Side-chain swaps in a minibinder against a Micromonospora flavin reductase

The starting design is an 80-residue minibinder that lays its second and third helices across a largely helical surface of a flavin reductase from Micromonospora. All structures and binding effects here are model predictions, and experiments might show otherwise.

Target sequence, possibly one domain of the protein: MTPRPARAARALAVLNDRVDGDAHQPSRPGWDCMGCGQDWPCAPAKVRLGEAYGSDRVGLRVYMAGLYEQALDELLMWPAADVFTRFVLWARPTASR

Starting binder sequence: EEEEEIELRIFRLRGFISLVRFRIRRGNLSPKTKRPLIKKVVIQIFELDDRLDKVSPATQRRVEEIIEELLDLLEELASL

Computed backbone of the complex, before any changes:
Amino acid sequence: MTPRPARAARALAVLNDRVDGDAHQPSRPGWDCMGCGQDWPCAPAKVRLGEAYGSDRVGLRVYMAGLYEQALDELLMWPAADVFTRFVLWARPTASR
Amino acid sequence: EEEEEIELRIFRLRGFISLVRFRIRRGNLSPKTKRPLIKKVVIQIFELDDRLDKVSPATQRRVEEIIEELLDLLEELASL
């Protein structure tokens, strides 16, 4: 059983899956979605990542935190707080109380 | 054995988190000092994440709790 070792592989599979005919992978170093041209993670990528990770909320946040660290070195014109909001904040758990 | 190693690692990480939060409260973090610290926090998260499938479910919960604290710290750092 390998539910945890598959985190990075799961993310790669999600990013390679087509949504509306295109894979929603980020370009580098601009981090634009190669499928739709929006800032990555685009809405389709977020949906696919959320579905792929399901209840593994920690895993999704860990994966996105790693990308945040990389994006900080490439999105140099963005304030660090805005990069964090773009990459990580959307993946936080939904408040239930 | 593994639980003992994890407990020592968690203990050291809690001290690290406290130290970083102290520096945040003092307002003594510039962009030049903040970015290396963010990277260090991410590295700690990944090192913990690598251990999750190698430990018992009870230990997994303890490790995930510290990962969540590190993610919260990362948000605090990014917001400066």
């Amino acid at each position: 059983m390998t539910p945890r070792p598959a985190r990075a592989a799961r993310a790669l599979a999600v990013l390679n899956d087509r949504v509306d005919g295109d894979a929603h992978q980020p370009s580098r170093p601009g981090w634009d979605c190669m499928g739709c041209g929006q800032d990555w993670p685009c809405a389709p990528a977020k949906v696919r990542l959320g579905e792929a990770y399901g209840s593994d909320r920690v895993g999704l946040r860990v994966y996105m935190a790693g990308l945040y660290e990389q994006a900080l070195d490439e999105l140099l014109m963005w304030p660090a707080a805005d990069v964090f909001t773009r990459f990580v904040l959307w993946a936080r758990p939904t408040a239930s109380r | 054995e593994e639980e003992e190693e994890i407990e020592l690692r968690i203990f050291r990480l809690r001290g690290f988190i406290s130290l970083v939060r102290f520096r945040i409260r003092r307002g003594n973090l510039s962009p030049k000092t903040k970015r290396p610290l963010i990277k260090k926090v991410v590295i700690q998260i990944f090192e913990l994440d690598d251990r999750l499938d190698k430990v018992s479910p009870a230990t997994q919960r303890r490790v995930e709790e510290i990962i969540e604290e590190l993610l919260d710290l990362l948000e605090e750092l990014a917001s400066l």

On binder helix 2, R35, I38, K39 and V42 meet the target patch of E69, L72 and D73. Further along, binder I45, F46 and D49 gather around target V62, while binder D49 also pairs with target R7. Helix 3 runs from target V58 and R61 to target F84, which lies against binder L74, E75 and A78. Each design is compared with the baseline, meaning the best design so far.

The first design swaps L to F at position 71, on helix 3, and predicted affinity improves. The leucine touches only target R61, whereas the phenylalanine also reaches V62, A65 and V88. The larger ring probably fills a nonpolar patch that leucine leaves uncovered. This design becomes the baseline.

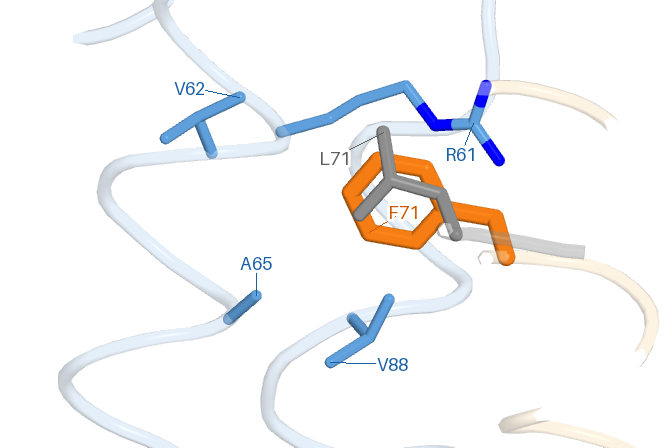
L to F at position 71, with the old side chain in gray, the new one in orange, and target R61, V62, A65 and V88 in blue. Only one of the repeated predictions is pictured each time, with dashes for its possible hydrogen bonds; the discussion ignores those that don't recur across predictions.

After a swap of A to I at position 78, the binder likely binds much more loosely. Near the end of helix 3, the alanine rests on target F84 and shares a backbone hydrogen bond with target A81. Isoleucine touches target Y68, A81 and F84 but loses that bond, suggesting that its bulk keeps the backbones apart. Alanine stays.

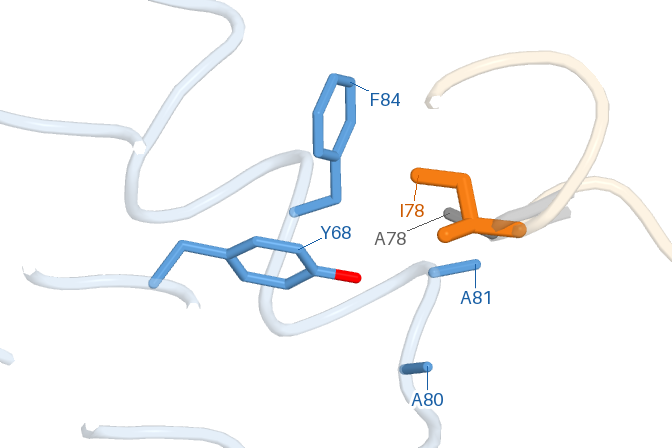
A to I at position 78, beside target Y68, A80, A81 and F84.

With D to F at position 49, on helix 2, the complex is predicted to hold about as before. The aspartate forms salt bridges with target R4 and R7. In a shifted pose, the phenylalanine instead lies against target L15, V58 and G59, keeping contact with V62. New nonpolar contact may offset the lost charge pairs, and the baseline is unchanged.

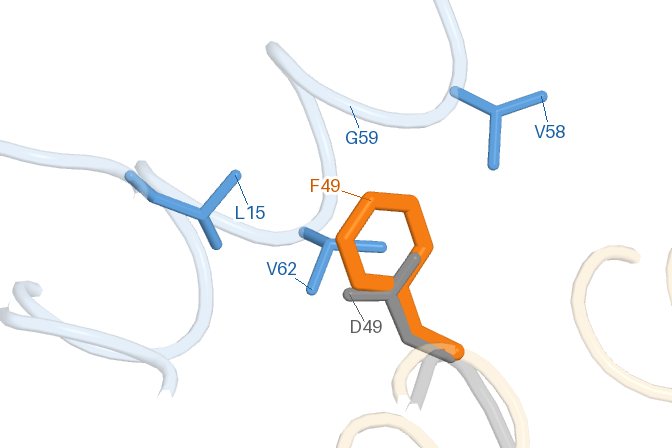
D to F at position 49 near target L15, V58, G59 and V62, with the old binder laid onto the new pose.

The design with D to Q at position 49 is likely a looser binder than the baseline. Glutamine still touches target V62 but gives up the salt bridges to R4 and R7, apparently without the compensation that a ring offers. The swap is dropped.

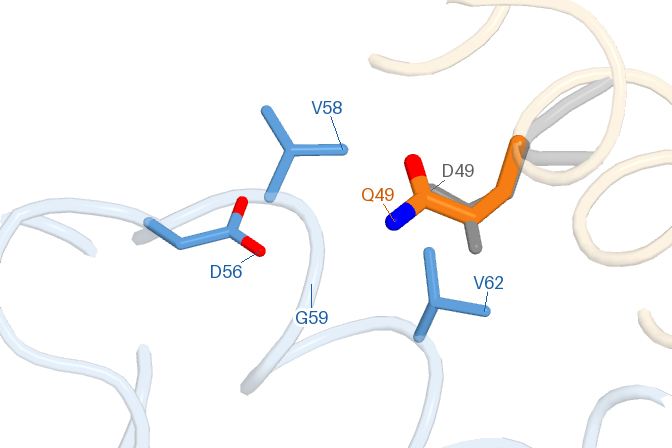
D to Q at position 49 near target D56, V58, G59 and V62, with the old binder laid onto the new pose.

For V to P at position 42 together with E to H at position 68, predicted affinity declines sharply. Proline keeps the valine's contact with target E69 and adds A65, while histidine replaces a salt bridge to target R61 with a hydrogen bond. Proline lacks a backbone amide hydrogen and may disturb helix 2, although the lost charge pair could also matter. Neither swap is kept.

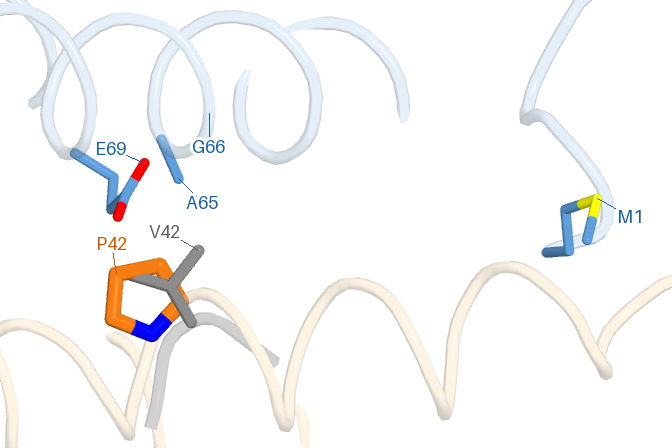
V to P at position 42, beside target M1, A65, G66 and E69.

After R to K at position 35, the binder likely binds as before. The arginine pairs with target E69 and D73. Lysine retains the D73 pairing and hydrogen bonds to the backbone of target L72, while nearby binder K39 engages both acids. Either positive side chain seems to suit this acidic patch, and the baseline keeps arginine.

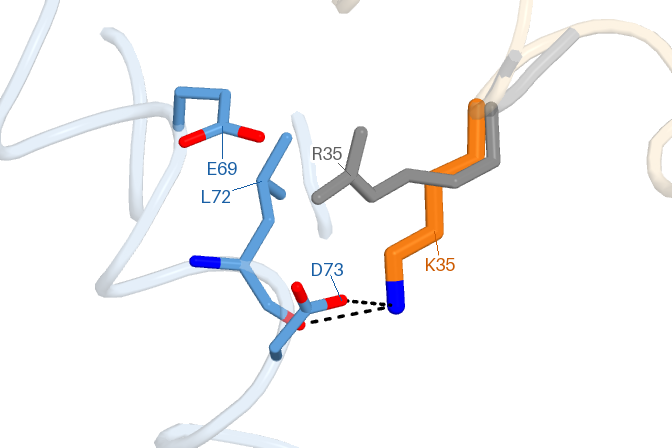
R to K at position 35, facing target E69, L72 and D73.

The next design combines F to A at position 46, D to S at position 49, E to K at position 68 and F to L at position 71, and the modelled complex weakens. Alanine loses the ring's contacts, including target V62 and G66. Serine gives up the salt bridges to target R4 and R7, lysine gives up the one to R61, and leucine reaches only R61. The cost cannot be assigned to any one swap, and all are discarded.

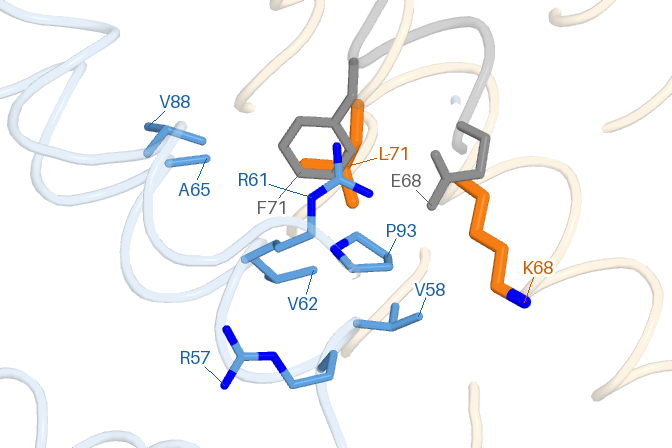
F to L at position 71 and E to K at position 68, near target V58, R61, V62, A65 and V88.

The design with D to N at position 49 and E to D at position 68 is likely a tighter binder than the baseline. Asparagine stays on target V62 without the salt bridges to R4 and R7, and the shorter acid at 68 still pairs with target R61. These contacts do not explain the gain, and neither swap is tested alone. Both enter the baseline.

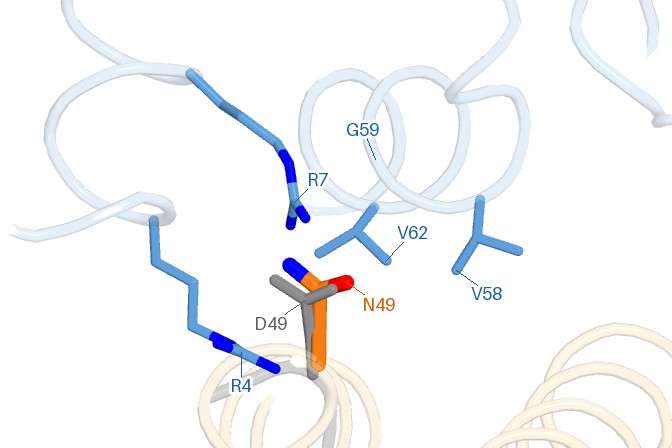
D to N at position 49, near target R4, R7, V58, G59 and V62.

For K to Q at position 34 with F to Q at position 46, predicted affinity shows no real departure from the baseline. Position 34 goes from no lasting contact to grazing target A80. At 46, the ring rests on target V62 and G66, which glutamine only brushes, so this aromatic contact may contribute little. The swaps are not carried forward.

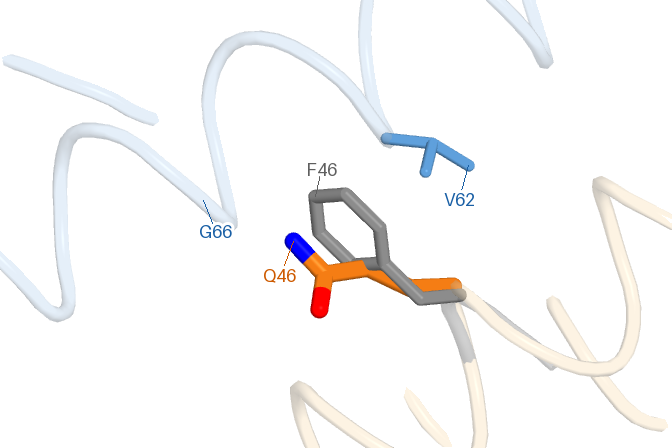
F to Q at position 46, beside target V62 and G66.

After V to Q at position 42 and E to V at position 64, the binder likely binds far more loosely. Glutamine adds a hydrogen bond to the backbone of target A65 and a contact with Y68, but binder I38 loses target Y68 and L72, and binder K39 no longer rests on target E69. Position 64 touches target V58 either way. The long polar side chain at 42 may unsettle its helix 2 neighbours, though the two effects are not separated. The baseline stands.

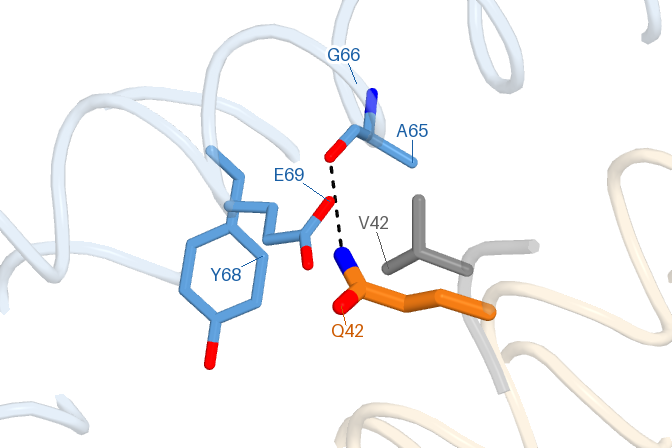
V to Q at position 42, beside target A65, G66, Y68 and E69.

Owing to a lone swap of F to L at position 71, the modelled complex weakens greatly. Leucine keeps target R61 but loses V62, A65 and V88, and small additions elsewhere, such as binder E75 reaching target L89, do not compensate. This reversal supports the view that the ring anchors helix 3, and phenylalanine is retained.

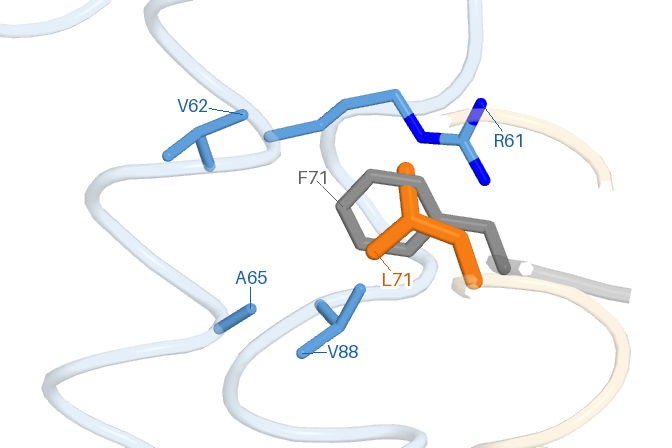
F to L at position 71, among target R61, V62, A65 and V88.

The design with V to A at position 42 is likely a far looser binder than the baseline. Valine sits against target E69, whereas alanine scarcely reaches target A65, and the pose shifts. Because this swap is made alone, it suggests that helix 2 needs more than a methyl group here to stay seated. Alanine is not adopted.

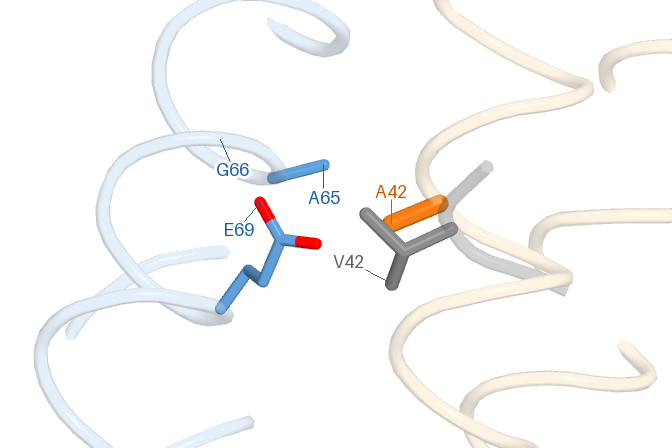
V to A at position 42, beside target A65, G66 and E69.

For the combination of P to E at position 36, V to I at position 42, I to L at position 45 and D to P at position 53, predicted affinity improves. Isoleucine at 42 extends the contact from target E69 to A65 and Y68, and leucine at 45 stays on target V62. Position 53 loses its salt bridge to target R7, while binder L52 comes to rest on target V58. Position 36 has no lasting target contact in either form. Fuller packing at 42 and removal of a helical proline at 36 are both plausible contributors, but neither is isolated. All four swaps join the baseline.

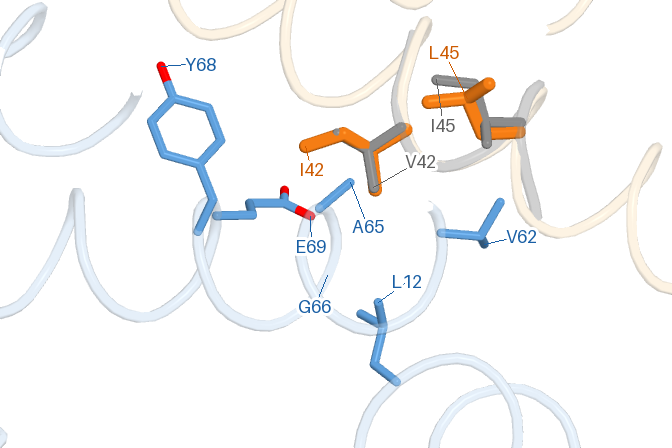
V to I at position 42 and I to L at position 45 near target L12, V62, A65, G66, Y68 and E69, with the old binder laid onto the new pose.

After S to N at position 30 and F to Q at position 46, the binder likely binds much as before. Position 30 lies in a loop, and neither residue there holds a target contact. Glutamine at 46 keeps target V62 but loses L12 and G66, and binder L45 slips off V62. The ring again appears dispensable, though the baseline is left as it is.

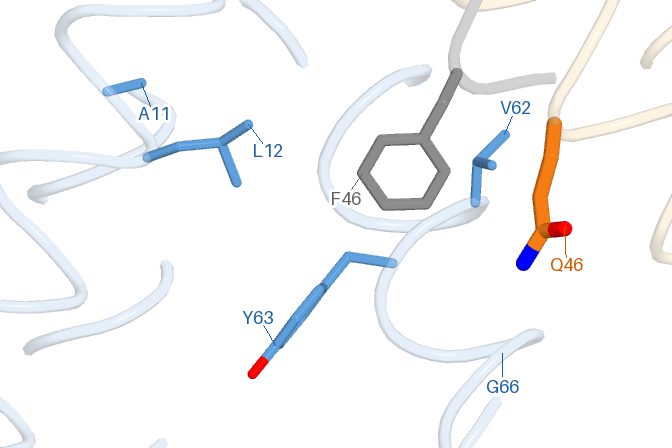
F to Q at position 46, near target A11, L12, V62, Y63 and G66.

With E to I at position 64 and S to A at position 79, the predicted strength of the complex stays about level. Both residues at 64 only skim target V58, and position 79 loses a faint contact with target A81. These helix 3 sites seem too peripheral for added nonpolar character to help. Neither swap is kept.

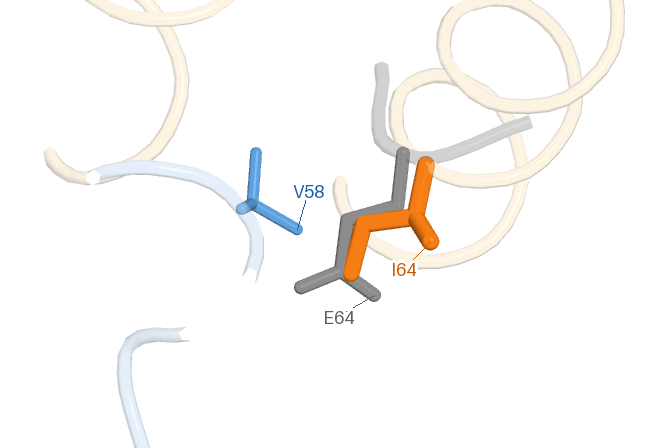
E to I at position 64, beside target V58.

The design with R to N at position 35 and L to V at position 45 is likely a looser binder than the baseline. The short, neutral asparagine loses the salt bridges to target E69 and D73, although binder K39 picks up D73. Valine still touches target V62, but binder L52 leaves target V58. Since lysine is tolerated at 35, lost charge is a reasonable explanation, but the smaller residue at 45 may share the cost. Both swaps are dropped.

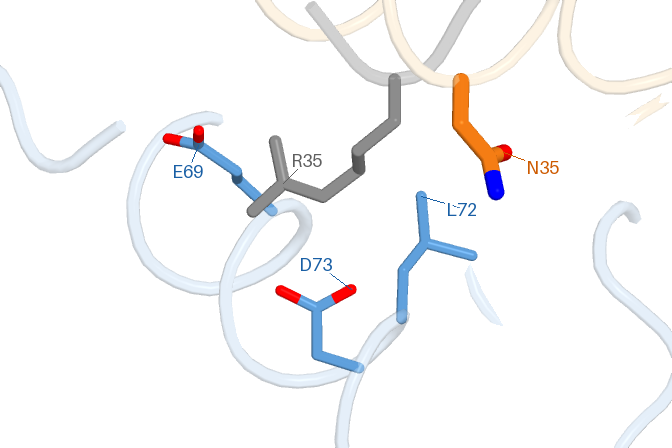
R to N at position 35, facing target E69, L72 and D73.

For N to D at position 49 with F to L at position 71, predicted affinity declines. The aspartate keeps target V62 and gains a backbone hydrogen bond to target R4, while leucine again loses target V62, A65 and V88. Binder I42 also parts from target Y68. The earlier lone swaps at 71 point to the missing ring as the probable cause, and the baseline is retained.

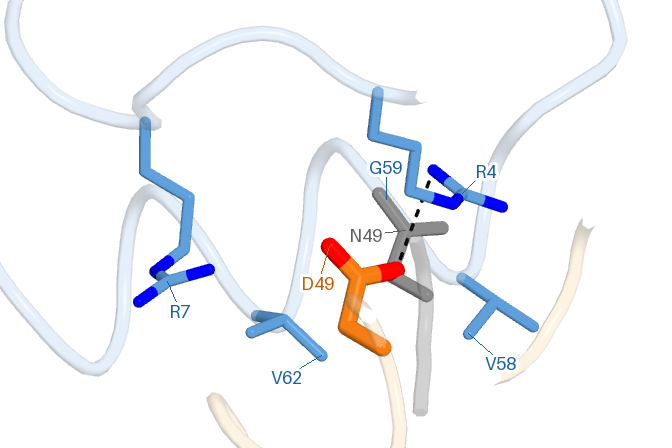
N to D at position 49, near target R4, R7, V58, G59 and V62.

The best design overall is therefore the one formed by the swaps at positions 36, 42, 45 and 53. It differs from the start by carrying E36, I42, L45, N49, P53, D68 and F71. It is predicted to bind far better than the starting design, and its interface is modelled with confidence.

Final binder sequence: EEEEEIELRIFRLRGFISLVRFRIRRGNLSPKTKRELIKKVIIQLFELNDRLPKVSPATQRRVEEIIDELFDLLEELASL

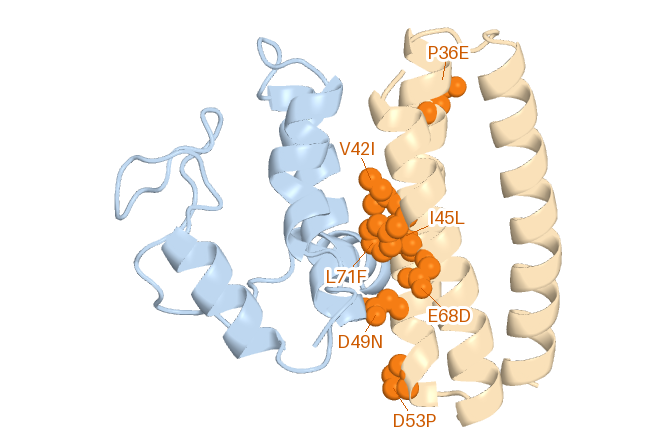
The final complex, with the target in pale blue, the binder in pale orange, and side chains that differ from the start as orange spheres.

Against this target, the predictions most clearly favor phenylalanine at binder position 71, covering target R61, V62, A65 and V88. They also favor a branched nonpolar residue at 42, with isoleucine reaching target A65, Y68 and E69, and a small residue at 78, where helix 3 approaches target F84. Around these sites, the preferred designs place a positive side chain at 35 by target E69 and D73, an acid at 68 by target R61, and leucine or isoleucine at 45 on target V62. Asparagine at 49 is favored in combination with aspartate at 68, so salt bridges to target R4 and R7 appear optional. Position 46 tolerates glutamine, and position 64 tolerates isoleucine.

The predictions argue against leucine at 71, alanine at 42, isoleucine at 78 and glutamine at 49. Less directly, because the evidence comes from combined swaps, they also disfavor proline or glutamine at 42 and removal of the positive charge at 35 or the negative charge at 68.